The starting design, a 64-residue minibinder, lay with its two helices along a long helix of the target, a DUF1876 domain-containing protein from Streptomyces. The structures and binding effects described here, however plausible, were all computed rather than measured.

Target sequence: MWPAGLGATISGGHRTRCARRLPVTGTKSWQAQIDITETDSEVTAEARLSGTNGAPLVGNGTALCNPADENVPAIGDELAVARALSHLSHQLLNAAADDIEAHTHKPVERLRP

Starting binder: MEDDDDDGDTTKKAILKLLDKDEDEVEDLFDEAIDDDGDDELEEIKEKALEAIQILKSVVKSLS

Computed backbone of the complex, before any changes:
């Protein structure tokens, strides 16, 4: 039996899929939302990552659509999303460092500025 | 290590390598911070951060 309500949480755009809900006894989970915007010459992606603390982390990425490169939109989408996810991952690192500093009351050194 | 000597030139693989580097950095940050017993809260935060990166990697794998 698969209750509705938890489907399509990672898929891009607004979609609904029938998804089975598992029994939960205490869960912290992440939700990822990716929005893709295509223009004449550019694809922009925004990746939002939400947890239990309410404020989402956001990564942004762009890719240029070059008409001389056969004009394949799927490649531009993938590249823009990739850059957004990489930026989002870096925002996650910053948030993790902030959480550590709040817990330990000591500054955290970043290996990658 | 940042050379083009990766196991391919696909966009997906390049992204996964960047996420792997971020995953390693998260582990390093938390491992340095968790040097006391009783840091169960930091361990939980570490686990959630790593899960978030795993979710991002899963999304990348689904793009193609």
């Amino acid at each position: 039996m698969w209750p509705a309500g938890l489907g399509a949480t990672i898929s891009g755009g607004h979609r609904t899929r029938c998804a089975r809900r598992l029994p939960v006894t205490g869960t912290k989970s992440w939700q990822a939302q990716i929005d893709i915007t295509e223009t004449d010459s550019e694809v922009t992606a925004e990746a939002r990552l939400s947890g239990t603390n309410g404020a989402p982390l956001v990564g942004n990425g762009t890719a240029l659509c070059n008409p001389a490169d056969e004009n394949v939109p799927a490649i531009g989408d993938e590249l823009a999303v990739a850059r957004a996810l990489s930026h989002l991952s870096h925002q996650l690192l910053n948030a993790a460092a902030d959480d550590i500093e709040a817990h330990t009351h000591k500054p955290v050194e970043r290996l990658r500025p | 290590m940042e050379d083009d000597d990766d196991d391919g030139d696909t966009t997906k693989k390049a992204i996964l390598k960047l996420l792997d580097k971020d995953e390693d950095e998260v582990e390093d940050l938390f491992d340095e911070a968790i040097d006391d017993d009783g840091d169960d809260e930091l361990e939980e935060i570490k686990e959630k951060a790593l899960e978030a990166i795993q979710i991002l990697k899963s999304v990348v794998k689904s793009l193609s």

On the binder's first helix, Thr11 and Ile15 rested on target Leu79 and Ala82, Asp22 hydrogen-bonded to Ser89, Val26 touched Leu93, and Phe30 covered Ala96 and Ile100. Binder Asp22 and Glu25 also formed salt bridges with target Arg112. The second helix ran back the other way, from Glu41 and Leu42 against target His103 to Leu63 against Glu78 and Val81. In between, binder Ala52, Leu56, Val59 and Val60 met a stripe of target leucines (Leu92, Leu88 and Leu85), while Lys48, Ala52 and Ile55 gathered around Trp30 in a target loop.

The first variant, p.Ile55Leu, changed a second-helix residue that leaned on target Trp30. It was predicted to strengthen binding and became the running best. Leu55 only grazed Trp30 and Ala32, and binder Lys48 lost its contact with target Lys28, so the contacts did not explain the gain. Leucine's greater helix propensity may have contributed.

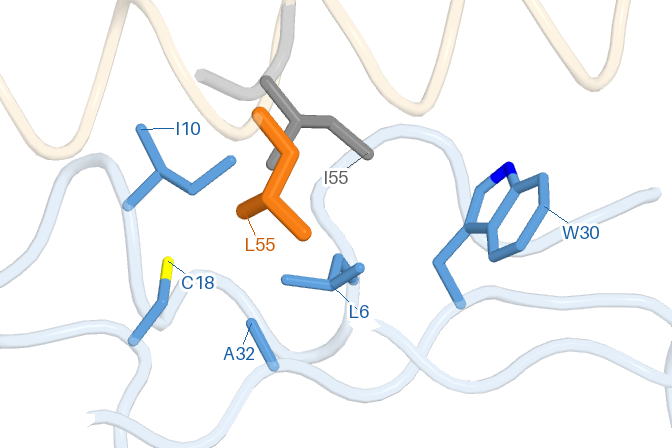
The p.Ile55Leu site near target Trp30 and Ala32, with the old side chain gray, the new one orange and target residues blue. Throughout, dashed lines are the polar contacts of just the one model drawn; only those that persist from model to model count as bonds in the text.

Next, p.Glu25Lys reversed the charge of a residue that touched target Leu93 and paired with Arg112. Predicted binding was essentially unchanged, and the substitution was not kept. Lys25 still lay on Leu93 but lost the salt bridge, while binder Glu51 gained hydrogen bonds to target Thr27 and Ser29. Either the bridge mattered little or the distant gains offset it.

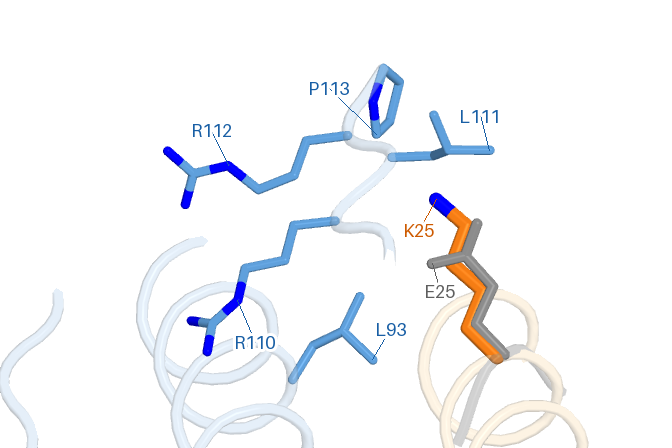
The p.Glu25Lys substitution beside target Leu93 and Arg112.

The variant p.Glu25Met + p.Phe30Tyr replaced the same glutamate and added a hydroxyl to the ring covering target Ala96 and Ile100. The pair was predicted to weaken binding. Met25 touched Leu93 and Leu111 without the salt bridge, Tyr30 kept the ring's contacts, and binder Ile53 came away from target Leu92. Neither substitution could be blamed alone.

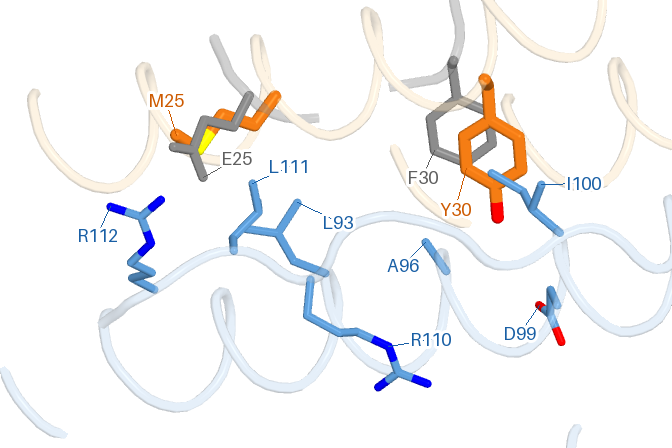
The p.Glu25Met + p.Phe30Tyr sites with target Leu93, Ala96, Ile100 and Leu111.

In p.Thr10Phe + p.Ile45Arg, the old threonine had no consistent partner, whereas the isoleucine lay against target Asp99. This variant was predicted to strengthen binding greatly, and both substitutions were carried forward. Arg45 formed a salt bridge with Asp99, while Phe10 found no lasting contact. Binder Glu51 also hydrogen-bonded to target Thr27 and the Lys28 backbone, although Ala33 and Leu42 lost touch with target Ile100. Giving a carboxylate a positive partner in place of a hydrocarbon seemed the likeliest explanation, but Arg45 was never tested alone.

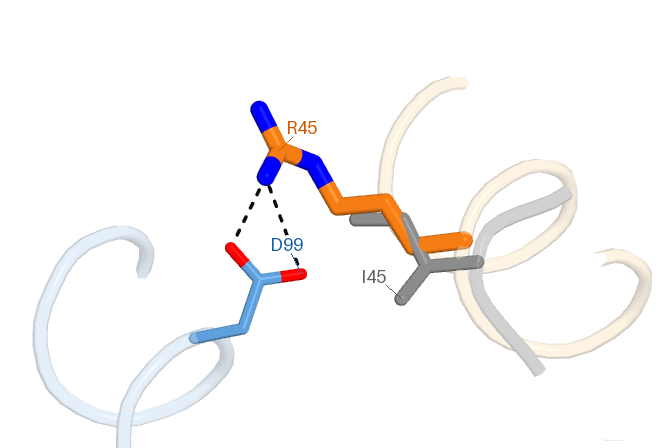
The p.Ile45Arg substitution opposite target Asp99.

Both changes in p.Asp22Asn + p.Leu29Pro fell in the first helix, where Asp22 hydrogen-bonded to target Ser89 and Leu29 touched Ala97 and Val108. Predicted binding weakened sharply. Asn22 kept the hydrogen bond and reached Leu93, while Pro29 retained only Val108. Proline lacks the backbone amide hydrogen that a helix needs, which made it the more probable cause.

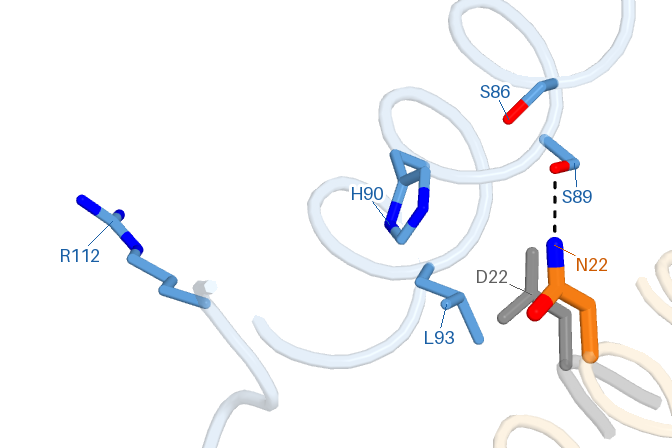
The p.Asp22Asn substitution near target Ser89 and Leu93.

The asparagine returned in p.Asp22Asn + p.Lys48Asp, alongside a charge reversal at a residue linked to target Trp30 by a backbone hydrogen bond. This combination was predicted to weaken binding. The hydrogen bonds to Ser89 and Trp30 survived, but binder Asp39 lost its packing against target His103, as did Leu55 against Thr25. A new salt bridge from binder Asp37 to target Lys106 apparently did not compensate, and the cost could not be assigned to either substitution.

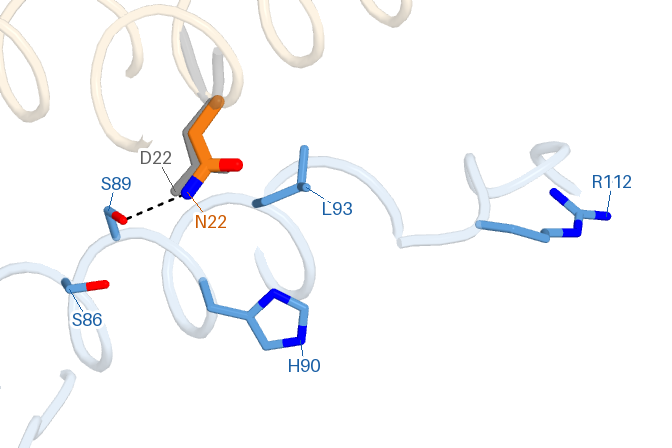
The p.Asp22Asn site with target Ser89, His90 and Arg112.

The single substitution p.Glu51Asp shortened a side chain that touched target Trp30 and hydrogen-bonded to Thr27, Ser29 and the backbone of Lys28 and Ser29. Removing that one methylene was predicted to weaken binding. Asp51 still touched Trp30 but made none of the hydrogen bonds. Since the charge was the same, the loop probably required glutamate's reach.

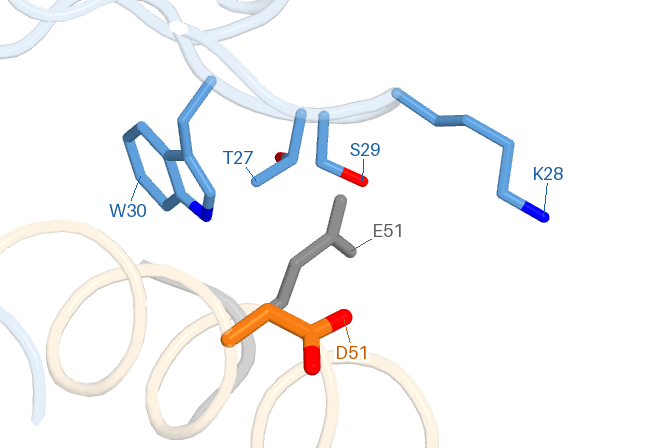
The p.Glu51Asp substitution beside the target loop from Thr27 to Trp30.

With p.Glu25Arg + p.Asp39Gln, the residues replaced were Glu25, by then resting on target Leu93 and Leu111, and Asp39, which hydrogen-bonded to target His103 from the loop between the binder's helices. Modelled binding weakened. Arg25 kept only Leu93, Gln39 merely brushed His103, and binder Leu29 left target Ala97. The lost histidine hydrogen bond was a plausible contributor, though not an isolated one.

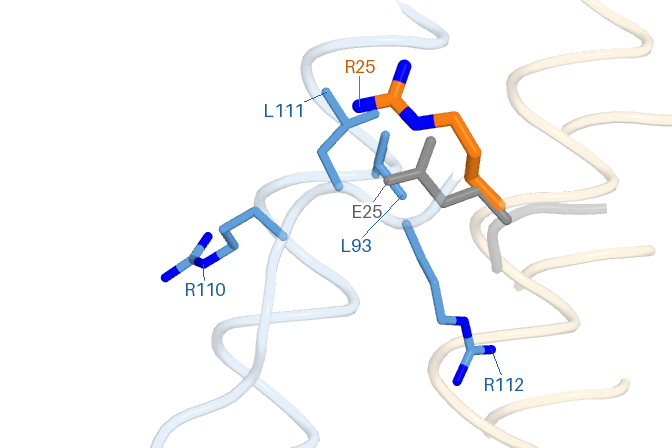
The p.Glu25Arg substitution near target Leu93, Leu111 and Arg112.

The variant p.Glu25Trp + p.Asp39Glu revisited those contacts with target Leu93, Leu111 and His103. It was predicted to weaken binding severely. Trp25 spread across Leu93, Val108 and Leu111, but binder Val26 lost Leu93, and Glu39 had no stable partner. The indole may have crowded its neighbours, and keeping a negative charge at position 39 was not enough to hold the histidine.

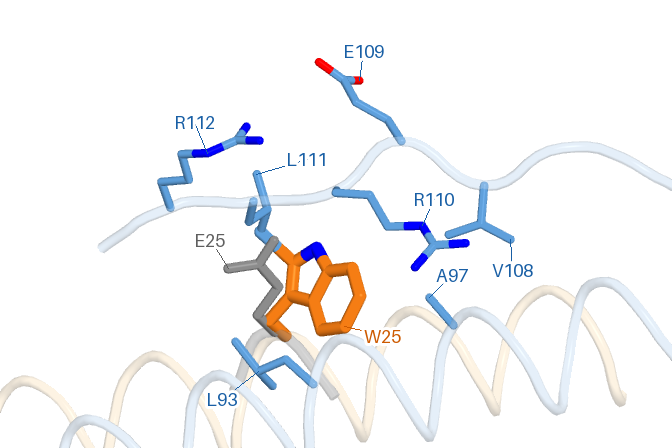
The p.Glu25Trp substitution among target Leu93, Val108 and Leu111.

In p.Asp9Asn + p.Glu25Lys, an aspartate with no regular target contact changed together with the glutamate on Leu93 and Leu111. The prediction was for weaker binding. Lys25 kept both leucines, Asn9 remained unengaged, and binder Ala33 regained target Ile100, so the contacts offered no clear reason. Lys25 alone had been neutral earlier, which pointed to either Asn9 or the altered background.

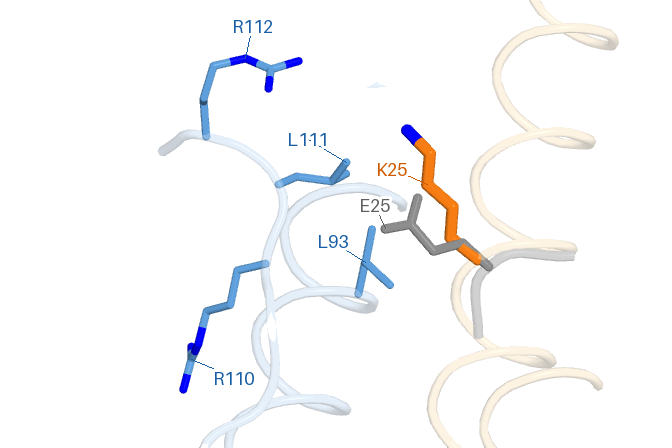
The p.Glu25Lys site with target Leu93 and Leu111.

The same free aspartate changed in p.Asp9Leu + p.Glu41Gln, along with a second-helix glutamate that lay against target His103. Predicted binding held about level, and the running best stayed as it was. Leu9 found no partner and Gln41 kept the histidine contact, suggesting that this contact did not depend on charge.

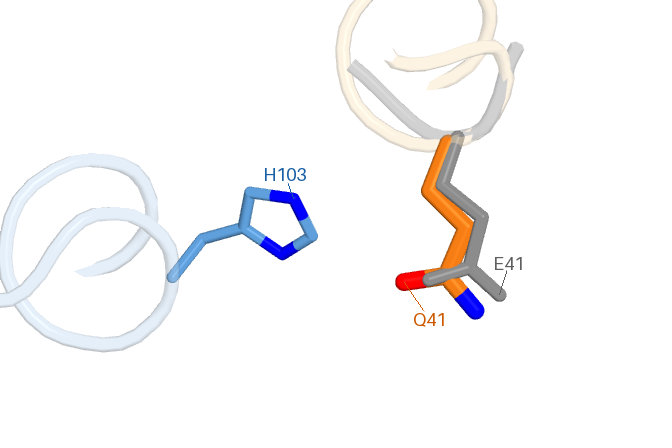
The p.Glu41Gln substitution next to target His103.

Then p.Leu19Ile + p.Phe30Tyr altered a leucine touching target Ser89 and the ring over Ala96 and Ile100. The variant was predicted to strengthen binding, and both substitutions joined the running best. Ile19 touched Ser86 as well as Ser89, and Tyr30 added a hydrogen bond to Asp99 while preserving the ring's packing. Either could have helped. Tyr30 had made no such bond when paired with Met25, before Arg45 was present, so its value may have depended on its surroundings.

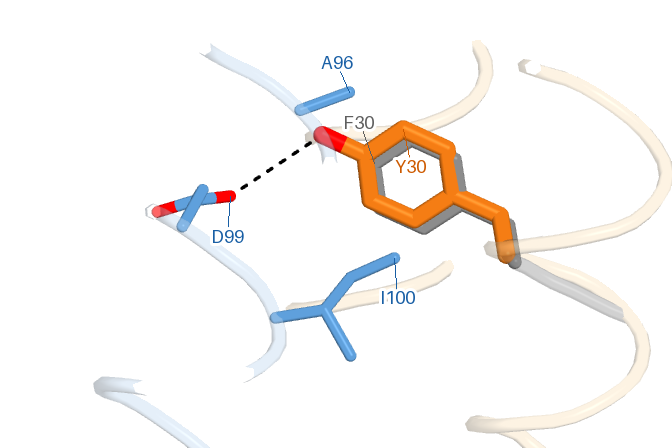
The p.Phe30Tyr substitution with target Ala96, Asp99 and Ile100.

The variant p.Asp5Glu + p.Ser64Asn involved the binder's ends, where Asp5 had no persistent contact and Ser64 skimmed target Glu78. It made no appreciable difference to predicted binding and was not retained. Glu5 stayed free, Asn64 gained a backbone hydrogen bond with Glu78, and binder Asp22 paired with target Arg112. Such peripheral polar contacts may have been worth little in competition with water.

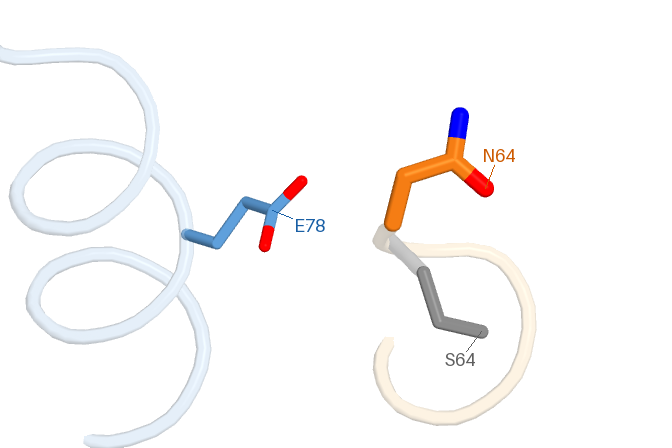
The p.Ser64Asn substitution beside target Glu78.

In the acidic N-terminal tail, p.Asp6Gln neutralized another residue without a settled partner. Computed binding was about the same, so Asp6 remained. Gln6 did not engage the target either, consistent with a position outside the interface.

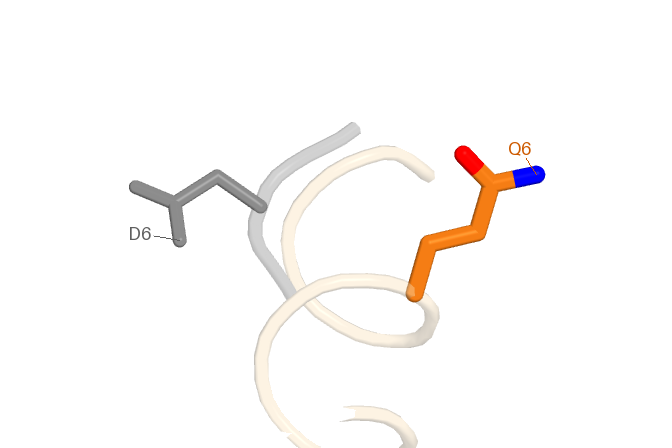
The p.Asp6Gln site, with the old binder laid onto the new pose and no target residue close enough to draw.

Two side chains were trimmed in p.Ile15Ala + p.Glu51Ala: the isoleucine on target Ala82 and the glutamate bonded to the loop from Thr27 to Ser29. This was predicted to weaken binding. Ala15 still touched Ala82, but Ala51 only grazed Trp30, and binder Leu55 lost target Gly26 and Thr27. As with Asp51, losing the loop hydrogen bonds was the likely cost, although Ala15 may have added to it.

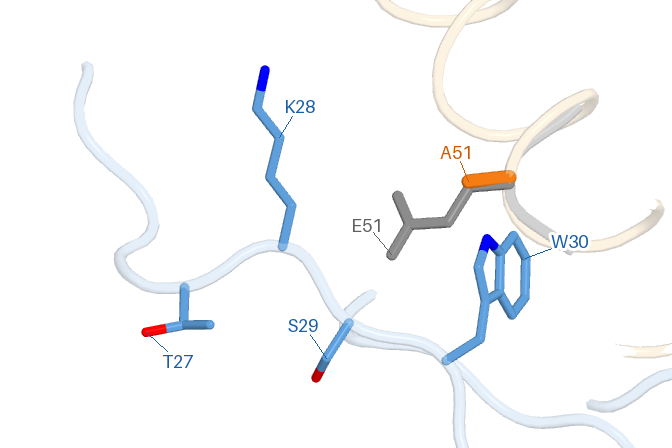
The p.Glu51Ala substitution facing target Thr27, Lys28, Ser29 and Trp30.

The variant p.Asp22Trp + p.Asp39Asn replaced one aspartate that hydrogen-bonded to target Ser89 and the His90 backbone, and another that bonded to His103. Binding weakened in the prediction. Asn39 preserved the histidine contacts, whereas Trp22 lay across Ser89, His90, Leu93 and Pro113 without hydrogen bonds. Broader packing seemed a poor exchange for a small polar fit, though the lost charge at position 39 could also have mattered.

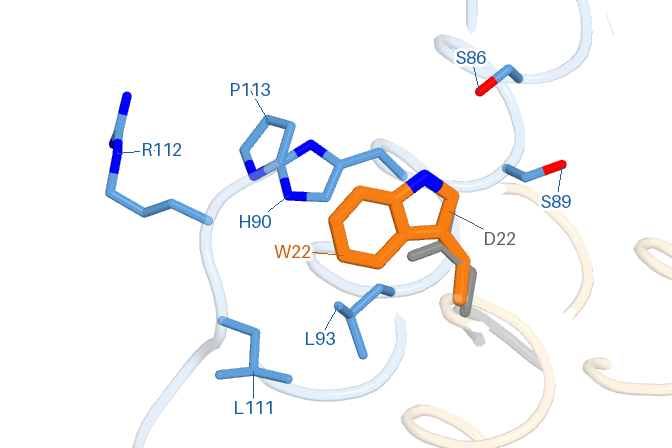
The p.Asp22Trp substitution near target Ser89, His90, Leu93 and Pro113.

In p.Tyr30Trp + p.Leu63Val, the tyrosine had covered target Ala96 and Ile100 and bonded to Asp99, while the leucine had rested on Glu78, Val81 and Ala82. The pair was predicted to weaken binding drastically. The binder could not be placed reliably, so there were no new contacts to interpret. A bulkier ring at one end and a shorter, branched side chain at the other might each have disturbed the fit.

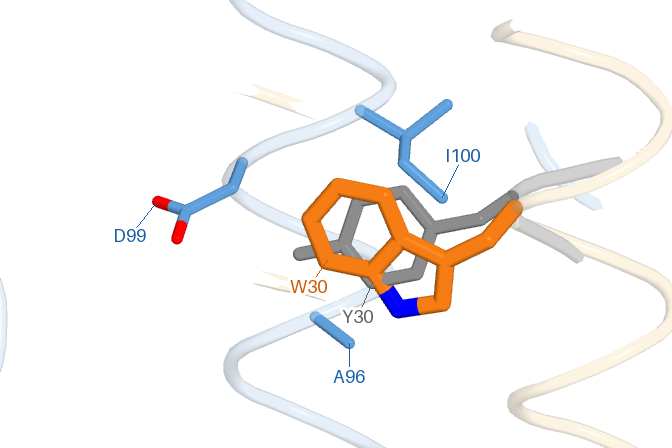
The p.Tyr30Trp site with target Ala96, Asp99 and Ile100.

The variant p.Asp39Asn + p.Glu51Arg changed the binder's partners for target His103 and for the loop around Thr27. It was predicted to weaken binding. This time Asn39 lost the histidine, and Arg51 kept only Trp30. Binder Lys48 lost its backbone hydrogen bond to Trp30 and sat near the like-charged target Lys28, while Leu55 left Gly26 and Thr27. Arginine probably suited this lysine-bearing loop poorly, though Asn39 may have shared responsibility.

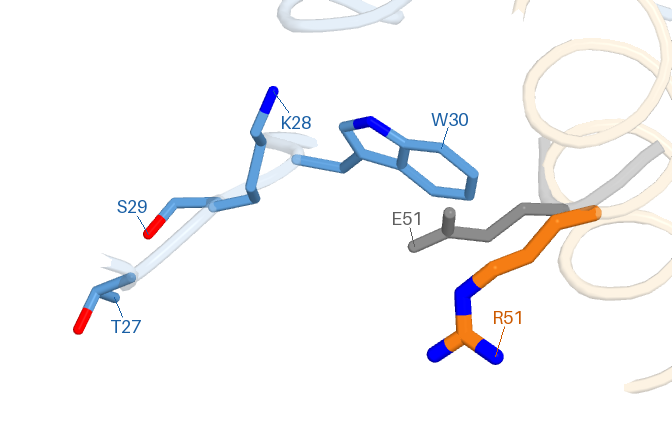
The p.Glu51Arg substitution beside target Thr27, Lys28, Ser29 and Trp30.

The best design overall carried p.Thr10Phe + p.Leu19Ile + p.Phe30Tyr + p.Ile45Arg + p.Ile55Leu. Together these were predicted to strengthen binding greatly over the start, with a confidently modelled interface.

Final binder: MEDDDDDGDFTKKAILKLIDKDEDEVEDLYDEAIDDDGDDELEERKEKALEAIQLLKSVVKSLS

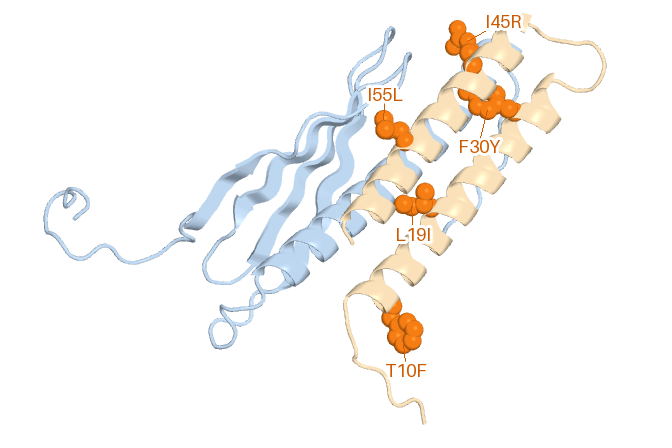
The whole final complex, with the target pale blue, the binder pale orange and side chains that differ from the start as orange spheres.

The predictions favored a binder that laid a nonpolar face along the target's long helix, from Leu79 to Ile100. Binder Ile15, Ile19, Val26, Leu29 and Tyr30 supplied one side of that face, and Ala52, Ile53, Leu56, Val59, Val60 and Leu63 the other, although many of these were never varied. Leucine was preferred to isoleucine at position 55, beside the target loop.

Around that face, the predictions favored polar side chains of well-matched length and charge. The clearest case was glutamate at binder position 51, since aspartate, alanine and arginine all lost the hydrogen bonds to the target loop from Thr27 to Ser29. Target Asp99 was best served by arginine at 45 and tyrosine at 30, though each arrived with a second substitution. Aspartates at 22 and 39 suited target Ser89 and His103, and no replacement of binder Glu25 improved predicted binding.

The predictions disfavored variants with proline within the first helix, tryptophan at 22, 25 or 30, or valine at 63, all judged in pairs. The changes tried in the binder's terminal loops made little difference. What this target appeared to want was a pair of intact helices with close nonpolar packing, a positive partner for Asp99, and a carboxylate long enough to reach its loop.